Optimizing an antibody against a small fungal target, one mutation at a time

The target is WD repeat-containing protein 5 from Venturia nashicola, and the sequence used here may be only one domain of it. The binder is an antibody Fv, a heavy-chain and a light-chain variable domain. Nobody has measured any of this binding in a laboratory: the structures and the outcomes alike are computed predictions.

Target sequence: MHFQTLLPAILFAQSSFAYFCCYQWKDENAFTSFHTYFSADGHGGKDTWNPFNGCTITINKQGNGCGQWTKTTTKACNADSPYVHIGVAPNSACTGRP

Starting design: VH: QVQLQESGPGLVKPSETLSLTCTVSGGSINSRYASWGWIRQPPGKGLEWIGSIKYRGRTYYNPSLKSRVTISVDTSKNQFSLKMNSMTAADTAVYYCARSELKKDYDRDEYIGGLFDYWGQGTLVTVSS VL: QSALTQPPSVSGAPGQRVAISCTGSSANIGADNYVHWYQQLPRTAPKLLIYGNKKRPSGVPDRFSGSQSGTSASLVITGLQPEDEADYFCQSVDEILRARVFGTGTKVTVL

The two are predicted to dock like this:
């Protein structure tokens, strides 16, 4: 009785932990950057992000955590030059809380 | 092989304008994956980024120097240039031109920028009466 | 105050390991900005040694390695050789200064 009750509570508590990853677009000079949060708590599938007009970043949320995610971009994402960083950033780079 | 060579006067009077030119050979200045920079080094001291220019003429300047610096490109001569106004003795330094080419990082599927992979030999500029 | 601080000098005997720190802040290295390293032999121009925190250009021996953690970076030279006696500079981007910034420089002396 008590072990079964603890087991569901432990599993439920683990599944209720929300994880967010800071994601960035940063140009080659790093003077221009955009940041957002994405949920990482087993969401899976795809998300899209438009850091600026014409730039669409499609994120494929596969693998064990945000570092395993893949992305595709539209042409506008590197209109001046190829981007330097599109991907996971330290949470301190995101200004606000999910 | 891309090579860079600085040219210009080695002596500049106080309050006058420094003008340097970097001639690029063994490659084209017209590259969307490269930018072209000026860096200086006072004798016995460290390196300071002055500014950079892309082939389409967009410039990026160190804000500490921006008010007196102009960088330009002449694609017909495969050259880029530095003008620095109001020179003082504190501006005495070796001046380098350099290329910053984006490098592909296949692990992160992105480009790595802001590095200087080829440098000129440098030219000493002395500011003295 | 310099945005990237390095020890003024380090020394080692041939064959030893030396490490050079590059201490930055949340405005540069801590903002997920790459660190690059340059070797400057006496009376010569700097030469790119490490880029993108840890990548070696072709021709750079594998005894040179770079790493980054938090707001700091490190260059390690193993198997120190007499020809490694030079000045070493780290470089990154500072988002508050809006500038490409070089470290204060470290002289490596081979004893």
């Amino acid at each position: 009785m008590h072990f079964q009750t603890l087991l569901p509570a432990i599993l439920f508590a683990q599944s209720s932990f929300a994880y967010f990853c800071c994601y960035q677009w940063k140009d080659e000079n790093a003077f221009t950057s955009f940041h957002t949060y994405f949920s990482a708590d087993g969401h899976g599938g795809k998300d899209t992000w438009n850091p600026f007009n014409g730039c669409t970043i499609t994120i494929n949320k596969q693998g064990n955590g945000c570092g395993q995610w893949t992305k595709t971009t539209t042409k506008a994402c590197n209109a001046d030059s190829p981007y330097v960083h599109i991907g996971v950033a330290p949470n301190s780079a995101c200004t606000g809380r999910p | 092989q891309v090579q860079l060579q600085e040219s210009g006067p080695g002596l500049v009077k106080p309050s006058e304008t420094l003008s340097l030119t970097c001639t690029v050979s063994g490659g084209s200045i017209n590259s969307r994956y490269a930018s072209w920079g000026w860096i200086r080094q006072p004798p016995g001291k460290g390196l300071e980024w002055i500014g950079s220019i892309k082939y389409r003429g967009r410039t990026y300047y160190n804000p500490s120097l921006k008010s007196r610096v102009t960088i330009s490109v002449d694609t017909s001569k495969n050259q880029f240039s530095l003008k620095m106004n109001s020179m003082t003795a504190a501006d005495t330094a070796v001046y380098y031109c350099a290329r910053s080419e984006l490098k592909k990082d296949y692990d992160r599927d992105e480009y790595i920028g802001g590095l200087f992979d080829y440098w000129g030999q440098g030219t000493l500029v002395t500011v003295s009466s | 105050q310099s945005a990237l601080t390095q020890p003024p000098s380090v020394s080692g005997a041939p064959g030893q390991r030396v490490a050079i720190s590059c201490t930055g802040s949340s405005a540069n290295i801590g903002a997920d900005n790459y660190v690059h390293w340059y070797q400057q032999l006496p009376r010569t121009a700097p030469k790119l040694l490490i880029y993108g925190n840890k990548k070696r250009p072709s021709g750079v021996p594998d005894r040179f390695s770079g790493s980054q953690s938090g707001t700091s970076a490190s260059l390690v030279i193993t198997g120190l050789q007499p020809e490694d006696e030079a000045d070493y500079f780290c470089q990154s981007v500072d988002e508050i200064l809006r500038a490409r910034v070089f470290g204060t420089g470290t002289k490596v002396t081979v004893l």

Residues are numbered sequentially along each chain as shown, not by an antibody scheme.

In the starting pose, both chains share the target's F31: heavy-chain W49, a framework residue, and light-chain V93 and R98, both in CDR-L3, pack against it. Three salt bridges surround this patch. Heavy-chain K54 and R58, in CDR-H2, pair with the target's E28 and D80, and light-chain E95 in CDR-L3 pairs with its K26. Heavy-chain Y33, L102 and Y111 gather around the target's P82, while E110 in CDR-H3 reaches its H85. In CDR-L1, light-chain D32 and N33 hydrogen-bond to the target's Q24 and K26. Each mutant below is compared with the incumbent, the best design so far.

Binding to the target is examined first for heavy-chain Y111→N + light-chain Y34→F, and the predicted result is parity with the incumbent. Y111, in CDR-H3, packs on the target's P82; N111 instead hydrogen-bonds to the backbone of Y83 and packs on V84. Y34, in CDR-L1, has no steady contact, and F34 only grazes V84. A new polar contact may offset the lost aromatic packing, though the paired mutations can't be separated. The incumbent stays.

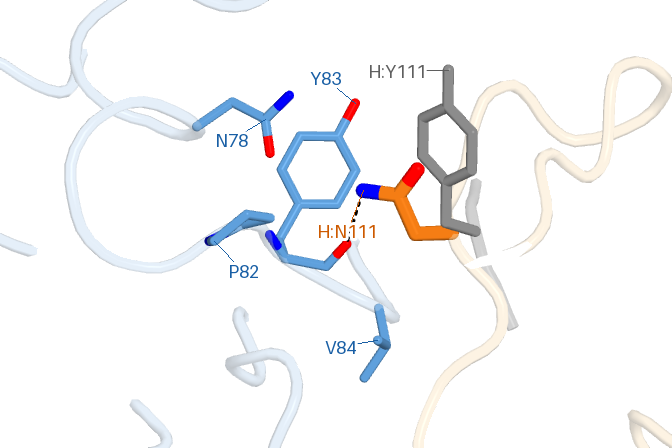
Heavy-chain Y111→N, with the old side chain in gray, the new one in orange, and the target's N78, P82, Y83 and V84 in blue. These views use one predicted model apiece and draw its polar contacts as dashes; some don't hold up in repeat predictions, and the text doesn't count them.

Under light-chain G30→S, the predicted affinity of this binder does not move. Position 30, in CDR-L1, has no steady target contact as glycine or as serine. Its surroundings do rearrange: light-chain R100 gains a salt bridge with the target's E28, while A31 and N33 lose their hydrogen bonds to K26 and V93 comes off F31. These gains and losses may roughly cancel. The incumbent stays.

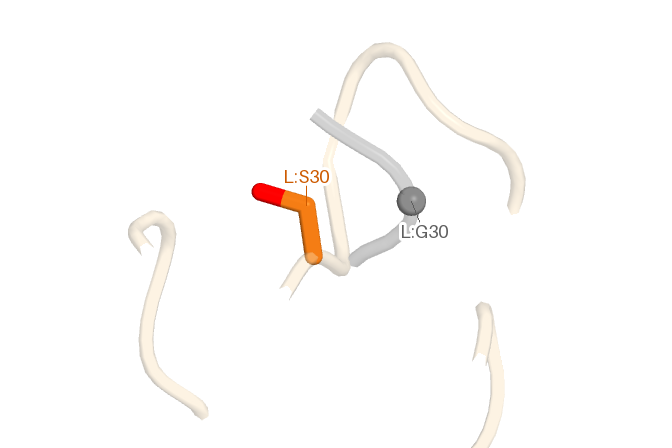
Light-chain G30→S, with the old binder laid onto the new pose; no target residue is close enough to be drawn.

The prediction for light-chain N33→D is that it makes the antibody bind the target no differently. In CDR-L1, N33 hydrogen-bonds to the target's K26, and D33 forms a salt bridge with the same lysine. That looks like an upgrade on paper, but light-chain E95 already pairs with K26, so a second negative charge may add little. The incumbent stays.

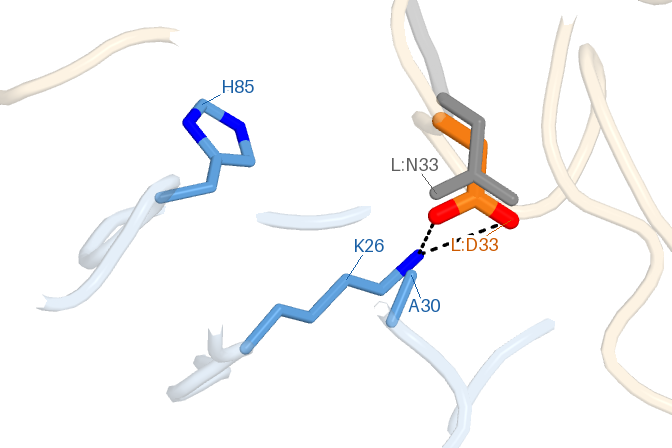
Light-chain N33→D, beside the target's K26, A30 and H85.

Model output for heavy-chain K54→F + L102→H: improved predicted binding to the target. In CDR-H2, K54 gives up its salt bridge with the target's E28, and F54 packs on N29 and Y83 instead. In CDR-H3, L102 packs on E28 and P82, while H102 packs on P82 and Y83. Two aromatic side chains may suit this surface, with its tyrosine and proline, even though Y33 leaves P82 and light-chain R100 loses its hydrogen bond to N29. Which mutation matters more is unknown. This mutant becomes the incumbent, so F54 and H102 are carried forward.

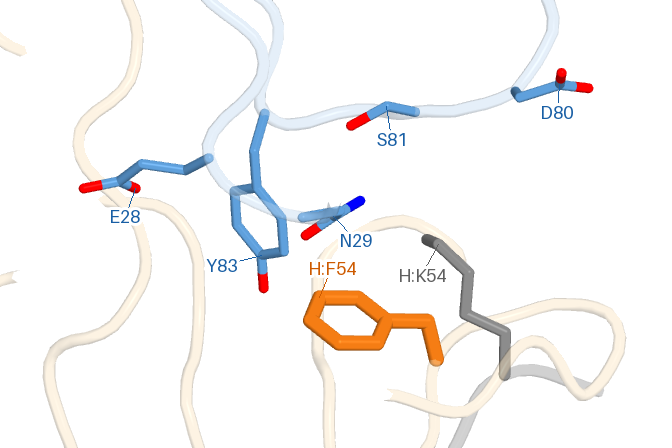
Heavy-chain K54→F, beside the target's E28, N29, D80, S81 and Y83.

Next evaluated is heavy-chain I112→T. This binder is predicted to bind as strongly as the incumbent. I112, in CDR-H3, has no steady contact with the target, and T112 does no more than brush Y83. Heavy-chain R56 picks up a salt bridge with the target's D80, yet no gain is predicted. A side chain that hardly meets the target probably has little to win or lose by becoming smaller and more polar. The incumbent stays.

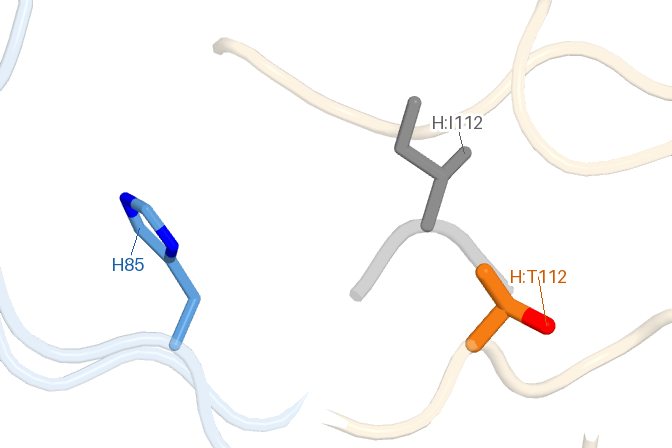
Heavy-chain I112→T, beside the target's H85.

The heavy-chain G113→K mutant is built from the incumbent. Toward the target, it is predicted to be the weaker binder. G113, in CDR-H3, lies lightly against the target's E28 and Y83. K113 packs on both and hydrogen-bonds to the backbone of Y83, and light-chain R98 gains a hydrogen bond to T32. The contacts therefore improve while the prediction falls, so they don't explain the loss. One possibility is that a long side chain is a poor fit where glycine had none. The incumbent stays.

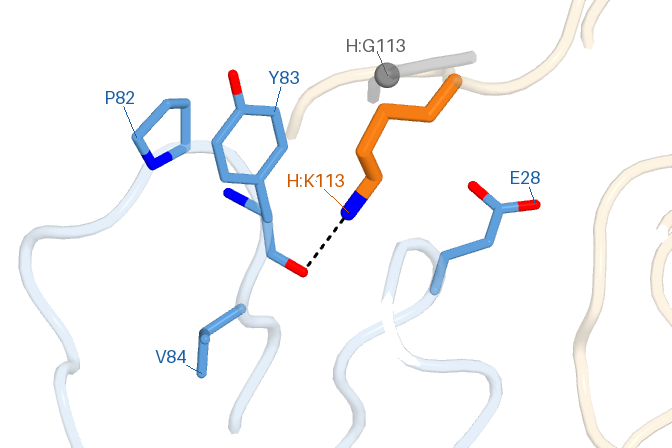
Heavy-chain G113→K, beside the target's E28, P82, Y83 and V84.

Binding is examined next for heavy-chain Y111→L + G113→K, and the predicted result is a large loss relative to the incumbent. In the incumbent, the backbone of Y111 hydrogen-bonds to the target's H85, and G113 sits lightly by E28 and Y83. For the mutant, the model can't place the binder reliably, so there are no new contacts to interpret. G113→K is already predicted to hurt alone; leucine at 111 may add to the damage, but it isn't tested by itself. The incumbent stays.

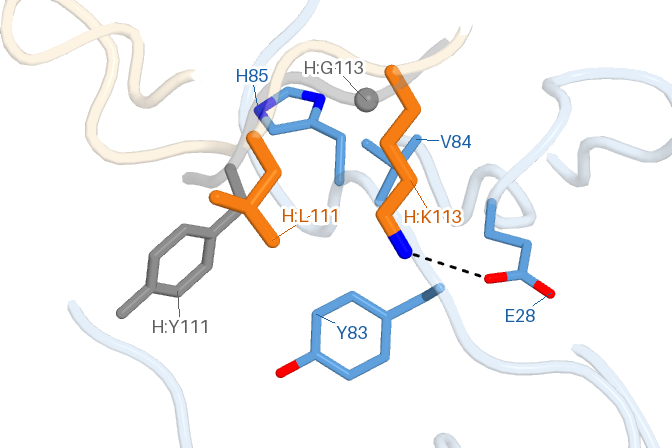
Heavy-chain Y111→L + G113→K, beside the target's E28, Y83, V84 and H85.

Under light-chain D32→E, the predicted affinity moves downward. D32, in CDR-L1, hydrogen-bonds to the target's Q24, makes a backbone hydrogen bond to K26 and packs on P90. E32 packs on Q24, A89 and P90, but both hydrogen bonds are gone. The charge is unchanged, so the extra length is the likely problem. The incumbent stays.

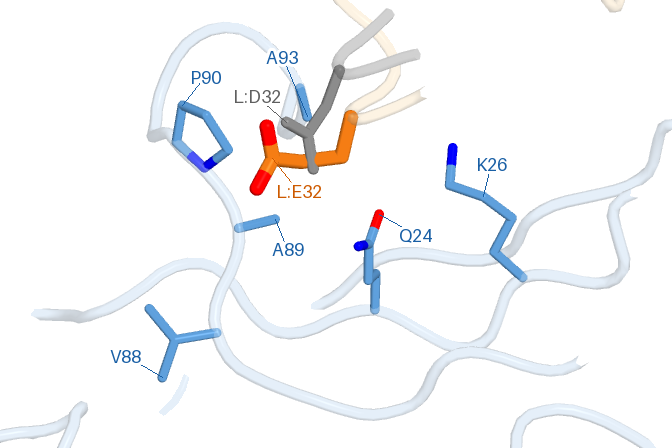
Light-chain D32→E, beside the target's Q24, K26, V88, A89, P90 and A93.

The prediction for light-chain R100→L is that it makes the antibody bind the target much worse. R100, in CDR-L3, packs on the target's F31. With L100 the model again finds no trustworthy pose, so the new contacts are unknown. Leucine can still offer greasy packing, but it lacks arginine's charge and hydrogen-bonding ability, which may be what this position needs. The incumbent stays.

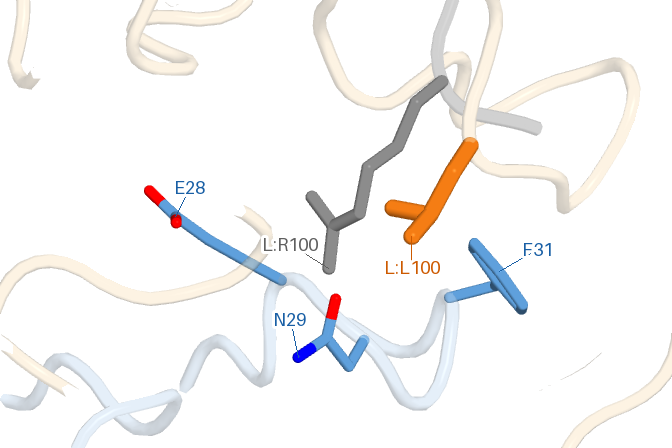
Light-chain R100→L, beside the target's E28, N29 and F31.

Model output for heavy-chain E110→R: improved predicted binding to the target. In CDR-H3, E110 packs on the target's H85; R110 keeps that packing and adds a hydrogen bond to the same histidine. The pose also shifts. F54 reaches S81, R58 packs on D80, and H102 hydrogen-bonds to the backbone of Y83, while Y60 leaves N29 and light-chain D32 loses Q24 and P90. Arginine's longer, positively charged arm may simply suit this spot better. This mutant becomes the incumbent, and R110 is carried forward.

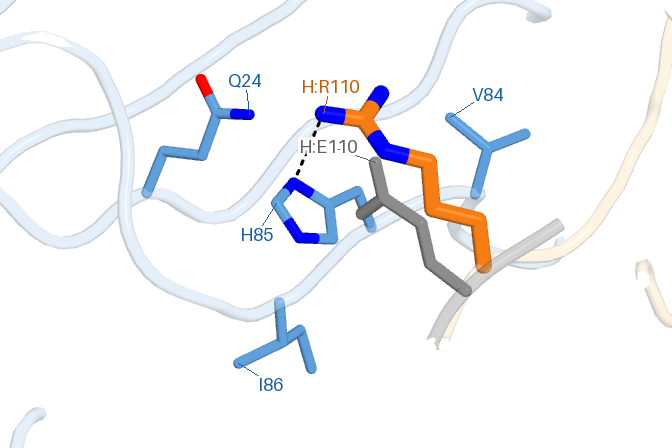
Heavy-chain E110→R, beside the target's Q24, V84, H85 and I86.

Now light-chain D32→H is evaluated. This binder is predicted to bind far more weakly than the incumbent. D32 now only skims the target's K26 and E28, whereas H32 packs on P90 and A93 and hydrogen-bonds to S92. Elsewhere, heavy-chain Y60 regains N29, but D109 loses a salt bridge with K71 and R110 its hydrogen bond to H85. Removing a negative charge near K26 may be part of the cost, despite the richer local contacts. The incumbent stays.

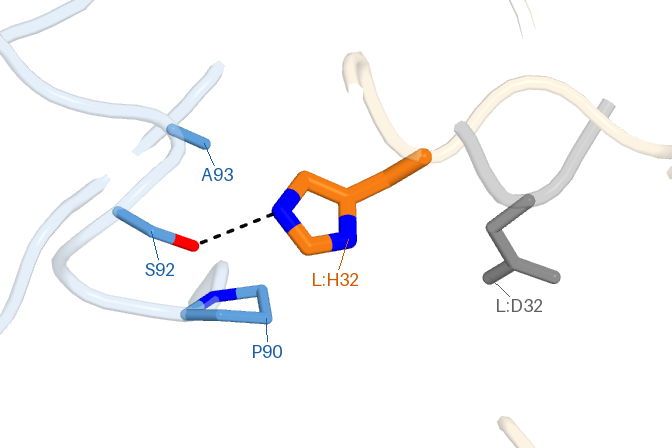
Light-chain D32→H, beside the target's P90, S92 and A93.

The heavy-chain Y111→F + light-chain D32→A mutant is built from the incumbent. Toward the target, it is predicted to be by far the weaker binder. Y111 packs on the target's Y83 and V84, with a backbone-to-backbone hydrogen bond to V84; F111 packs on P82 instead. A32 makes only glancing contacts. Light-chain E95 and R98 gain hydrogen bonds to S33 and the backbone of A30, but H102 loses its bond to Y83 and R100 its packing on F31. Loss of the aspartate's charge may contribute, but the pair leaves the blame unassigned. The incumbent stays.

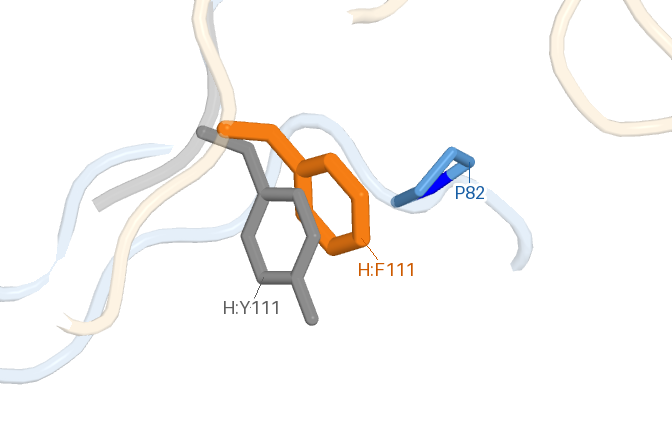
Heavy-chain Y111→F, with the old binder laid onto the new pose, beside the target's P82.

Binding is examined for light-chain R98→N, and the predicted result is a loss relative to the incumbent. R98, in CDR-L3, packs on the target's F31 and hydrogen-bonds to its backbone. N98 does the same with T32 instead. The pose shifts, and heavy-chain R58 gains a salt bridge with D27 and packing on F52, while Y60 leaves A30. Asparagine is shorter and uncharged, and probably can't replace arginine's hold on F31. The incumbent stays.

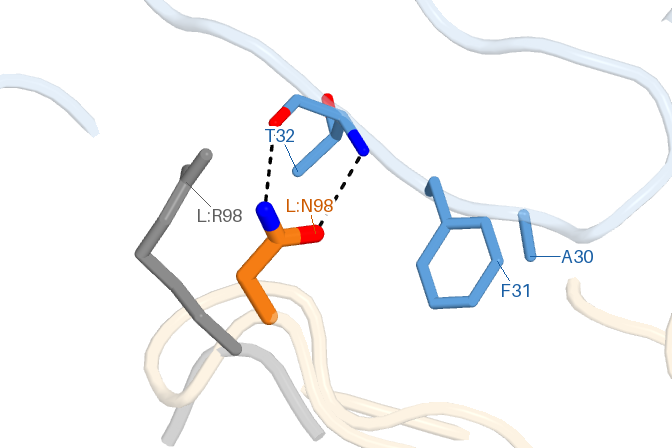
Light-chain R98→N, with the old binder laid onto the new pose, beside the target's A30, F31 and T32.

Under heavy-chain Y111→M + light-chain A99→F, the predicted affinity does not move. M111 packs on the target's P82 and Y83, without the tyrosine's backbone bond to V84. Position 99, in CDR-L3, merely grazes F31 either way. In a shifted pose, F54 moves from S81 to Y83, R108 hydrogen-bonds to the backbone of V88 and R110 to Q24, while R58 leaves D80 and H102 loses its bond to Y83. Methionine's flexible, greasy side chain may make up for the missing ring, though the pairing hides each effect. The incumbent stays.

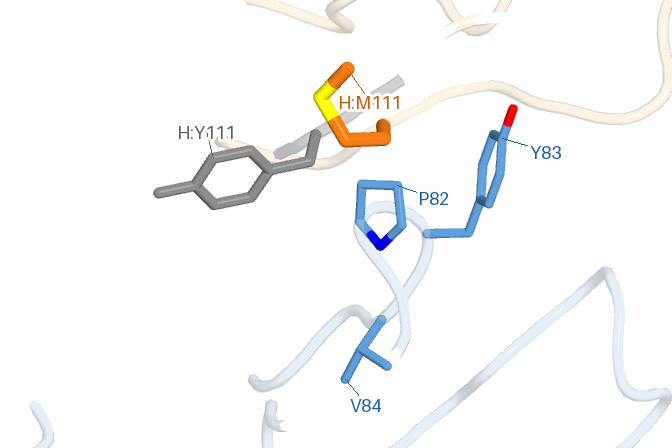
Heavy-chain Y111→M, beside the target's P82, Y83 and V84.

The prediction for heavy-chain R56→G is that it makes the antibody bind the target better. R56, in CDR-H2, hardly meets the target's A79, and G56 has no steady contact at all. The pose shifts: F54 packs on Y83, R108 hydrogen-bonds to the backbone of V88 and Y111 packs on P82, while R58 loses D80 and H102 its bond to Y83. Much of this rearrangement also appears in the preceding mutant, which shows no gain, so the contacts don't fully explain the result. Removing a bulky, charged side chain that does little may help. This mutant becomes the incumbent, and G56 is carried forward.

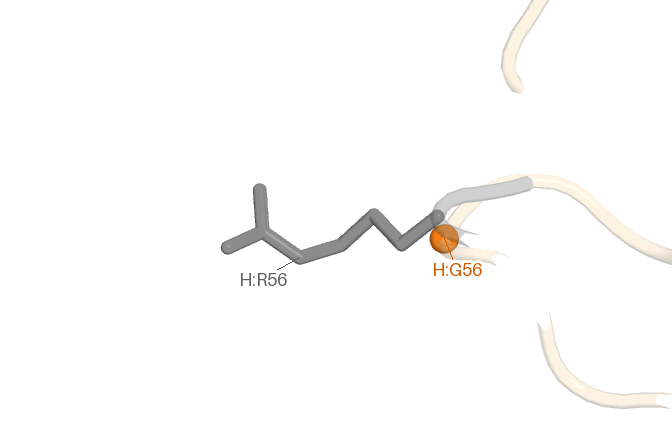
Heavy-chain R56→G, with the old binder laid onto the new pose; no target residue is close enough to be drawn.

The best design overall is therefore the one carrying heavy-chain K54→F, L102→H, E110→R and R56→G, and it is predicted to bind far better than the start.

Final design: VH: QVQLQESGPGLVKPSETLSLTCTVSGGSINSRYASWGWIRQPPGKGLEWIGSIFYGGRTYYNPSLKSRVTISVDTSKNQFSLKMNSMTAADTAVYYCARSEHKKDYDRDRYIGGLFDYWGQGTLVTVSS VL: QSALTQPPSVSGAPGQRVAISCTGSSANIGADNYVHWYQQLPRTAPKLLIYGNKKRPSGVPDRFSGSQSGTSASLVITGLQPEDEADYFCQSVDEILRARVFGTGTKVTVL

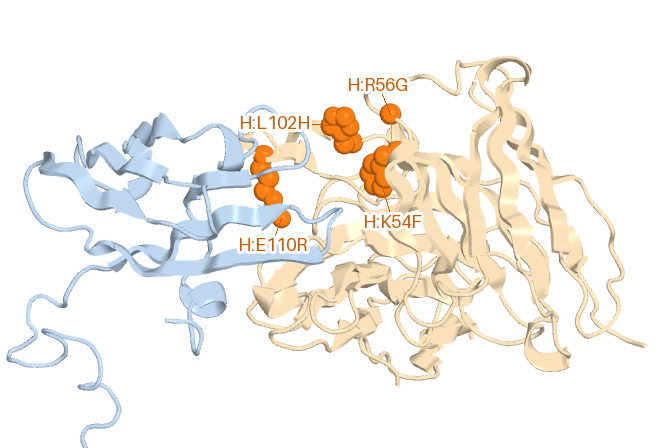
The whole final complex, with the target in pale blue, the binder in pale orange, and the side chains that differ from the start as orange spheres.

What does this target want from a binder? The predictions favor an aromatic cluster on the heavy chain: W49 and Y60 on the target's F31, F54 on N29 and Y83, and H102 and Y111 on P82. F54 and H102 arrived together, so their credit is shared. At heavy-chain 110 they favor arginine, which in the final pose packs on H85 and forms a salt bridge with E28, despite sitting close to the like-charged K26.

On the light chain, they favor keeping aspartate at 32, since glutamate and histidine each lose, and arginine at 98 and 100. E95 holds K26 by a salt bridge, and N33 can be asparagine or aspartate.

What to avoid is lysine at heavy-chain 113, where glycine does better. Heavy-chain 111 is harder to read: asparagine and methionine hold even, while leucine and phenylalanine fall in company with other mutations, so tyrosine is the cautious choice. Finally, more contacts don't guarantee a better prediction: G113→K gains them and loses, while R56→G gives up a side chain and wins.